# Mutating a helical minibinder against SSO2687

The target was SSO2687, a UPF0248 family protein from Sulfolobaceae. Its binding site lay across strands bearing tyrosines and an isoleucine, bordered by polar loops and a helical histidine and arginine.

Target sequence: MKIKDAINRVRWKYKEKIDDYVIVIKDKLTETGLKEIPFTDIYTVDNNYLYLKGEDTIIPLHRVLMIRRKSDDALIWKRGD

Starting 90-residue minibinder: NNERKNQKRILAKLKKILKIAKEIENKVETGSESKEIVKKQFSKLQKEMPKVDDEVDDVEGQEPSDLLQMVKSYKNMVQRLFYKINKLLQ

Initially, binder helix 2 ran from the target's D46 and N48, past P60, to its positively charged R63 and K28. Helix 3 covered the target's Y43, Y49, Y51 and I58. All structures and binding outcomes here were computed, not measured. Each mutant was made from and compared with the incumbent, the best design so far.

## 1. Position 82

Changing F to W at position 82 made predicted binding much weaker. On helix 3, the phenylalanine had rested against the target's Y49 and I58. The mutant could not be placed reliably, perhaps because the larger indole did not fit there.

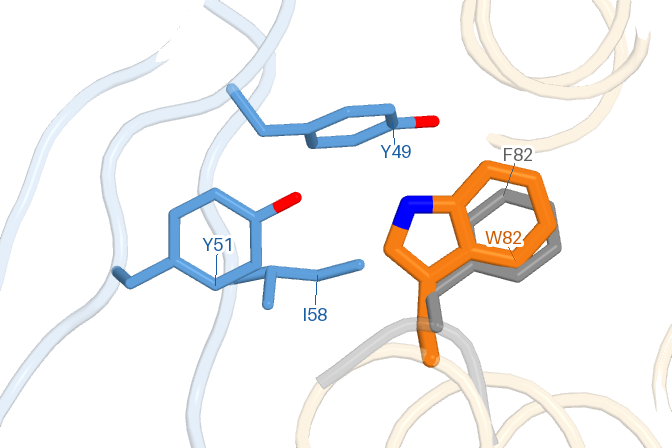
F to W at position 82 near target Y49, Y51 and I58, with the old side chain gray, the new one orange and target residues blue. In every panel, a dashed line is a polar contact in that particular model; some don't hold up in repeat predictions, and the text doesn't count them.

## 2. Position 42

With F to R at position 42, predicted binding was far weaker. This helix 2 phenylalanine had only grazed the target's D46 and Y51. Arginine found no lasting partner, and the binder's S43 and Q46 lost their hydrogen bonds to target N48. The ring may have helped position its neighbors.

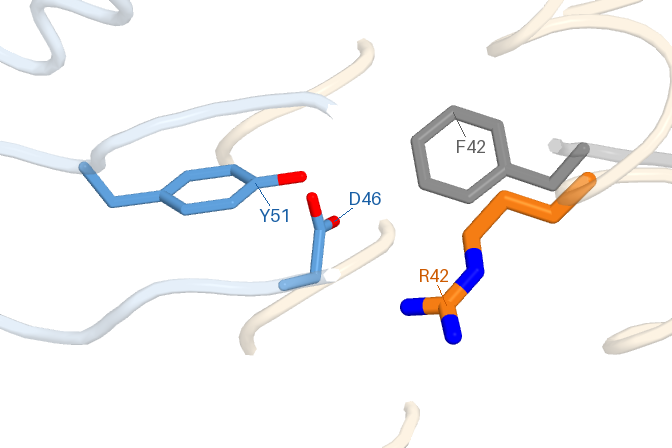
F to R at position 42, beside target D46 and Y51.

## 3. Positions 57 and 83

Pairing D to P at position 57 with Y to M at position 83 weakened predicted binding. Proline, which tends to disrupt helices, removed a salt bridge from helix 2 to target R63. On helix 3, methionine still touched target Y43, Y51 and D56, but lost the tyrosine's packing against L52, T57 and I58 and its hydrogen bond to the L52 backbone. Either mutation could have been responsible.

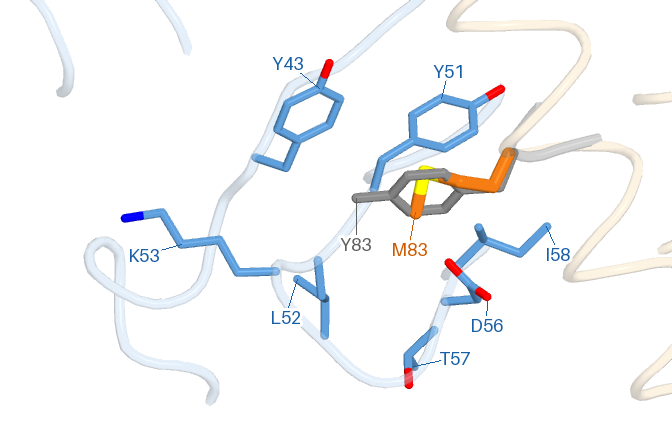
Y to M at position 83, among target Y43, Y51, L52, D56 and I58.

## 4. Positions 83 and 86

The mutant carrying Y to F at position 83 and N to L at position 86 was predicted to bind much more weakly. Both helix 3 side chains still lay against target Y43 and Y51, but the tyrosine's hydrogen bond to the target's L52 backbone and the asparagine's to its D46 were gone. Nonpolar contact apparently could not replace these polar groups, although their separate worth was unclear.

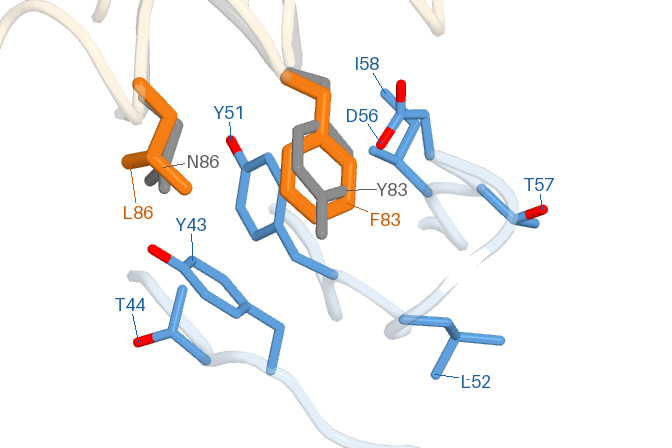
Y to F at position 83 and N to L at position 86, with target Y43, Y51 and L52.

## 5. Position 46

Predicted binding weakened sharply after Q to H at position 46. On helix 2, histidine preserved the glutamine's hydrogen bonds to target D46, N48 and Y51, so local contacts did not explain the result. The rigid ring may have shifted the helix, since binder S43 lost its hydrogen bond to target N48 and binder D53 its salt bridge to target R63.

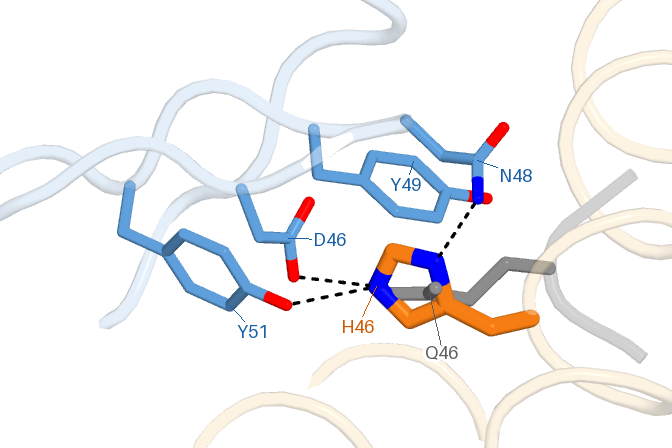
Q to H at position 46, with target D46, N48, Y49 and Y51.

## 6. Position 86

Mutating N to W at position 86 left predicted binding far weaker. Asparagine had hydrogen-bonded to target D46 while touching Y51. No dependable arrangement of the complex emerged with tryptophan, suggesting that this spot suited a small polar group.

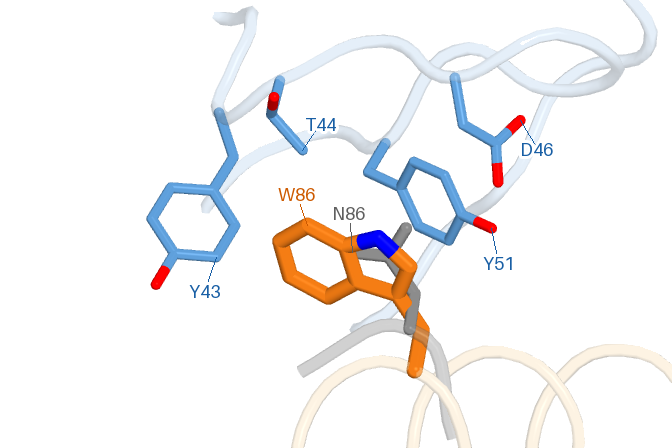
N to W at position 86, near target Y43, T44, D46 and Y51.

## 7. Position 54

The mutation D to Q at position 54 gave weaker predicted binding. The helix 2 aspartate had formed a salt bridge with target R63, whereas neutral glutamine merely brushed target K28. Losing the charge pair was the likely cost. The starting design remained the incumbent.

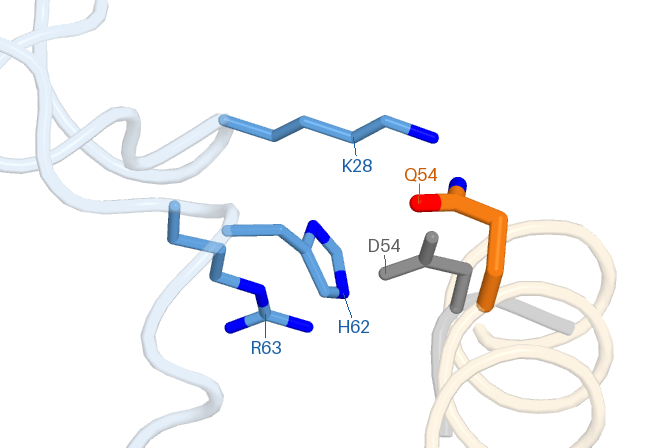
D to Q at position 54, with target K28, H62 and R63.

## 8. Position 53

Changing D to Q at position 53 strengthened predicted binding, and this mutant became the incumbent. The helix 2 residue traded its salt bridge with target R63 for a hydrogen bond to Y49 and packing against P60. Binder K87 also gained a salt bridge to target E55. A longer, neutral side chain may have suited this less polar patch, while other binder aspartates could still serve R63.

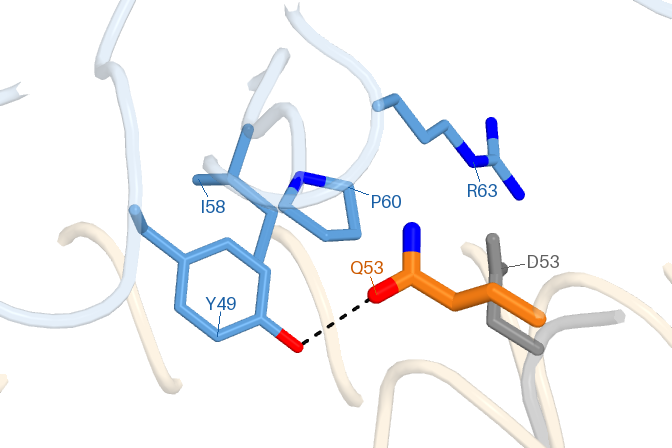
D to Q at position 53, with target Y49, I58, P60 and R63.

## 9. Positions 43 and 79

Together, S to D at position 43 and Q to E at position 79 made predicted binding stronger, and both were carried forward. On helix 2, aspartate hydrogen-bonded to target N48, which the incumbent's serine had scarcely reached. On helix 3, glutamate lay against target I58 just as glutamine had. The hydrogen bond was a plausible contributor, but neither mutation was tested alone.

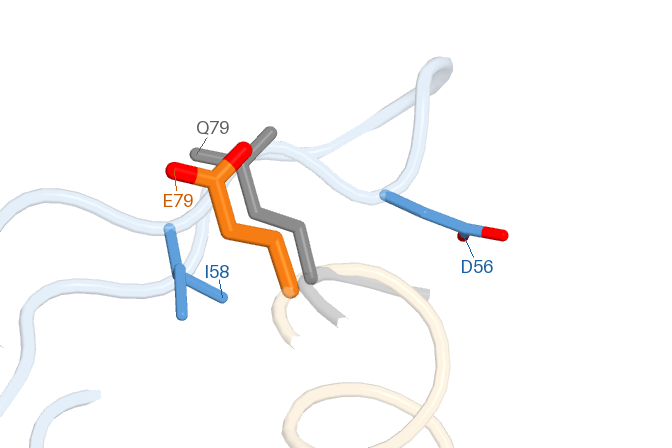
Q to E at position 79, beside target D56 and I58.

## 10. Positions 54 and 60

Combining D to P at position 54 with E to Q at position 60 greatly weakened predicted binding. In the incumbent, the aspartate had a hydrogen bond to target H62 and a salt bridge to R63, while the glutamate touched target L29. Neither replacement held a contact, and binder Q53 lost its hydrogen bond to target Y49. Proline may also have distorted helix 2.

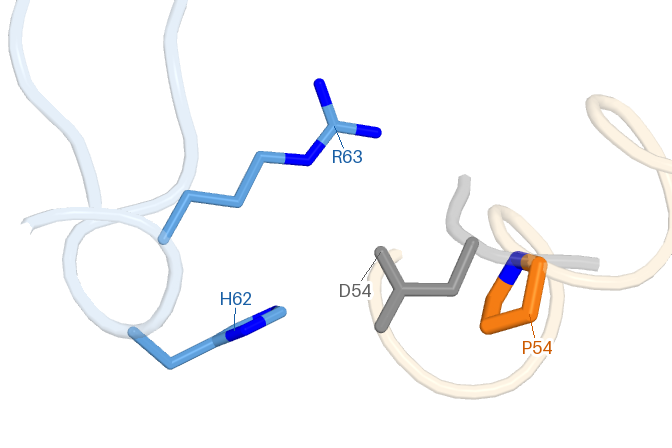
D to P at position 54, near target H62 and R63.

## 11. Position 50

With P to V at position 50, predicted binding became stronger, giving a new incumbent. Valine kept the packing against target Y49 and P60, and its backbone gained a hydrogen bond to Y49. Replacing proline may have let helix 2 adopt a more favorable shape while retaining a compact nonpolar side chain.

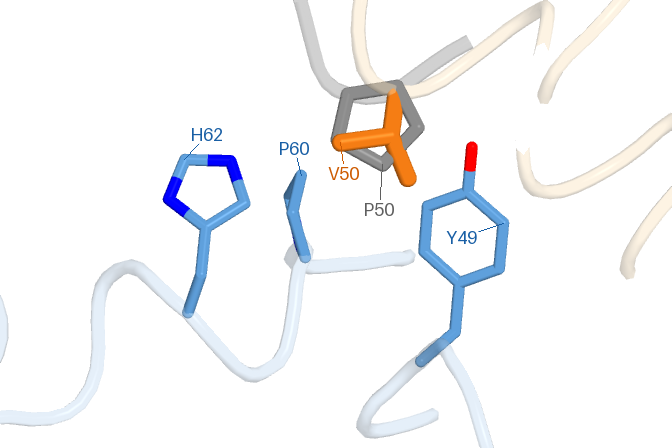
P to V at position 50, with target Y49, P60 and H62.

## 12. Positions 46 and 50

Introducing Q to D at position 46 and V to F at position 50 produced far weaker predicted binding. The complex could not be modelled with confidence. The shorter aspartate might have missed glutamine's hydrogen bonds and repelled the target's own D46, or phenylalanine might have crowded target Y49 and P60.

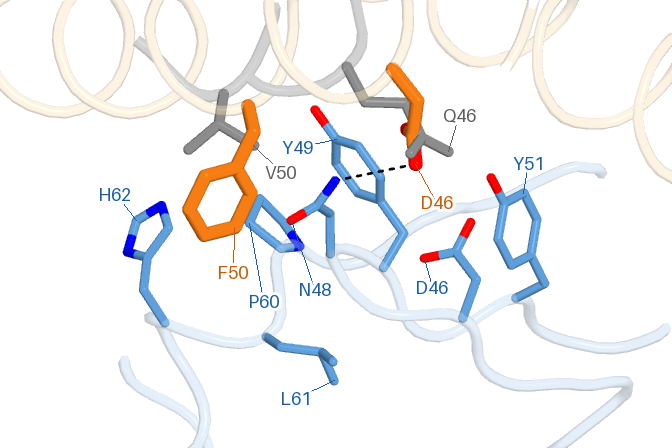
Q to D at position 46 and V to F at position 50, with target D46, N48, Y49, Y51 and P60.

## 13. Position 83

On its own, Y to M at position 83 weakened predicted binding. Tyrosine had spanned a broad target patch, including Y43, Y51 and E55 through I58, and bonded to the L52 backbone. Methionine touched only Y51. Binder N86 and K87 also lost their polar links to target D46 and E55, suggesting that the tyrosine steadied this stretch of helix 3.

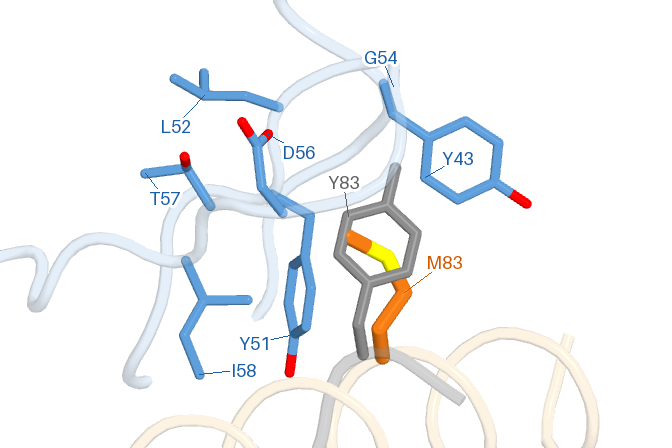
Y to M at position 83, with target Y43, Y51, L52, T57 and I58.

## 14. Position 50

Predicted binding was essentially unchanged by V to I at position 50, so valine stayed. Isoleucine additionally reached target N48 and H62, but the backbone hydrogen bond to target Y49 disappeared, as did the bond from binder D54 to H62. The gains and losses may have cancelled.

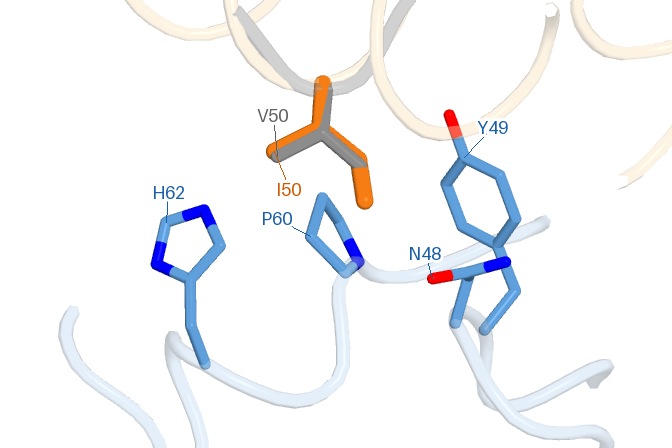
V to I at position 50, among target N48, Y49, P60 and H62.

## 15. Positions 47 and 87

The pair K to D at position 47 and K to Y at position 87 led to weaker predicted binding. On helix 2, aspartate turned a glancing contact with target N48 into a hydrogen bond. On helix 3, tyrosine kept lysine's contact with target Y43 but could not form its salt bridge to E55. Binder V50 and Y83 lost contacts too, and these losses together probably outweighed the new bond.

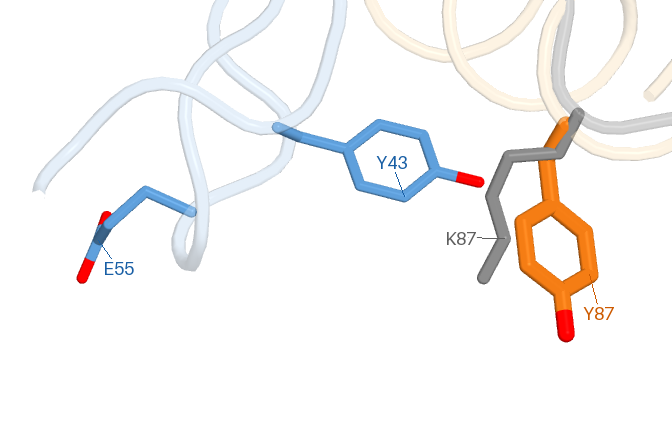
K to Y at position 87, beside target Y43 and E55.

## 16. Position 83

After Y to Q at position 83, predicted binding was much weaker. Glutamine hydrogen-bonded to the target backbone at E55 and D56 instead of L52, and no longer lay against Y43, L52 or T57. Binder N86 and K87 again lost their polar links. Hydrogen bonding without the broad ring appeared insufficient.

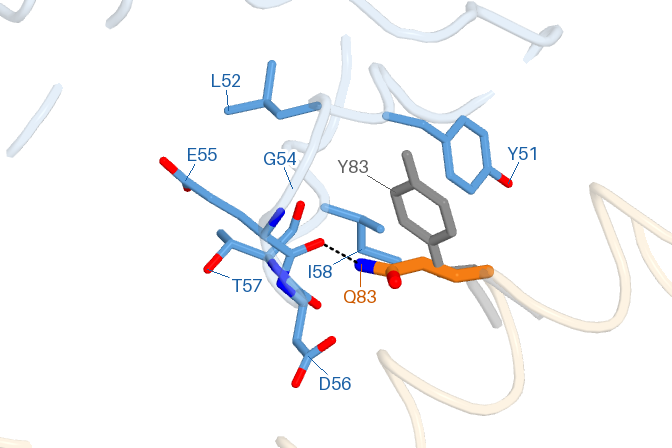
Y to Q at position 83, with target Y51, L52, E55, D56 and I58.

## 17. Positions 49 and 82

A mutant with M to Y at position 49 and F to I at position 82 was predicted to bind more weakly. The new helix 2 tyrosine, like the methionine, hardly met the target, and isoleucine retained phenylalanine's partners, target Y49 and I58. These contacts explained little, though the salt bridge from binder K87 to target E55 was among the losses elsewhere.

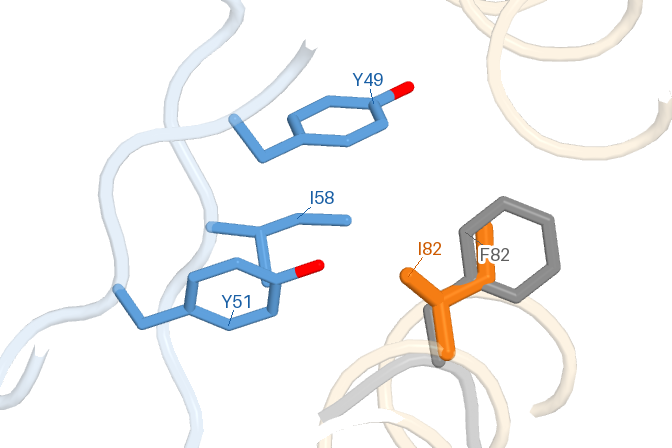
F to I at position 82, near target Y49, Y51 and I58.

## 18. Positions 79 and 82

Changing E to Q at position 79 along with F to Y at position 82 made predicted binding far weaker. Both residues kept their packing against target I58, and glutamine even added a hydrogen bond to the target's D56 backbone. The contacts gave no clear reason for so large a drop. Burying the new hydroxyl or removing the charge could have been costly.

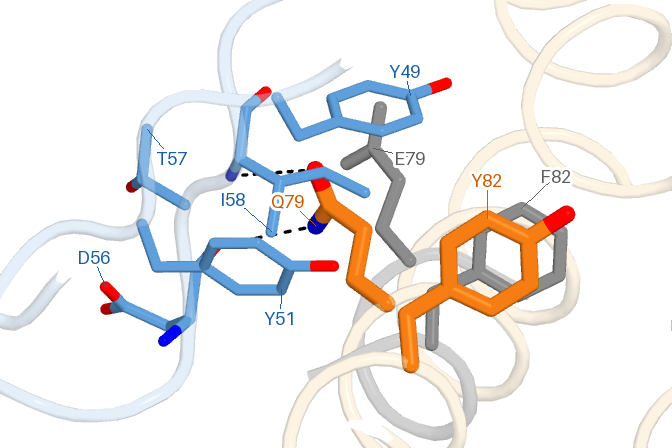
E to Q at position 79 and F to Y at position 82, with target Y49, Y51, D56 and I58.

## 19. Position 53

Mutating Q to F at position 53 weakened predicted binding. Phenylalanine spread across target Y49, I58, P60 and R63, but could not reproduce glutamine's hydrogen bond to Y49. The wider packing apparently did not make up for the missing amide.

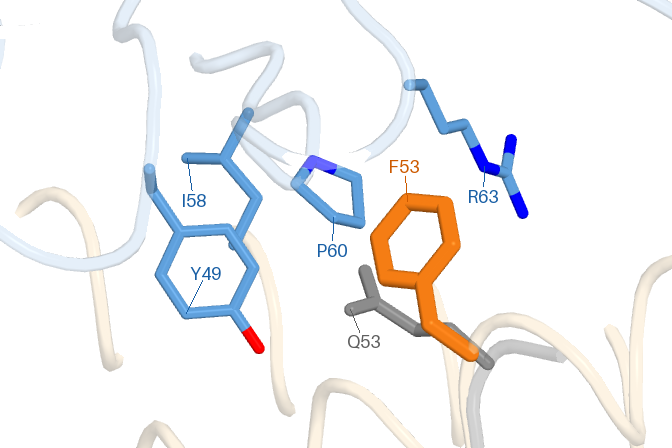
Q to F at position 53, among target Y49, I58, P60 and R63.

## The final design and what the predictions favored

The best design was mutant 11, which carried S to D at position 43, P to V at position 50, D to Q at position 53 and Q to E at position 79. Its predicted binding was far stronger than the starting design's, and its interface was modelled with confidence.

Final sequence: NNERKNQKRILAKLKKILKIAKEIENKVETGSESKEIVKKQFDKLQKEMVKVQDEVDDVEGQEPSDLLQMVKSYKNMVERLFYKINKLLQ

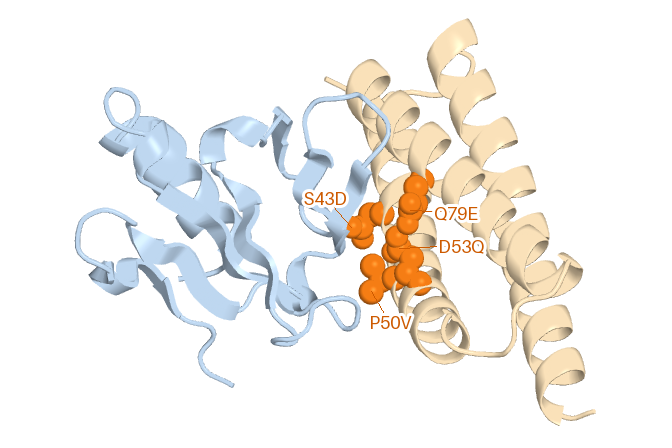
The final complex, with the target pale blue, the binder pale orange and side chains that differed from the start as orange spheres.

On binder helix 3, the predictions favored Y83, with a ring to cover the target's strands and a hydroxyl to reach the L52 backbone. Around it they favored F82 against target Y49 and I58, a small polar N86 beside target D46, and a positive K87 near target E55, although the evidence for K87 came from a paired mutation.

On helix 2, they favored Q46 for hydrogen bonds to target D46, N48 and Y51, then valine or isoleucine at position 50 and neutral, polar Q53 over target Y49 and P60. Farther along, the binder's acidic D54 and D57 faced target R63, and its untested D58 faced target K28. Binder D43 and, on helix 3, E79 were favored as a pair.

The predictions argued against tryptophan at binder positions 82 and 86, arginine at 42, histidine at 46 and every tested replacement of Y83. Mutants with proline in place of the salt-bridging aspartates also fared poorly, and wider packing brought no predicted gain when it cost existing hydrogen bonds.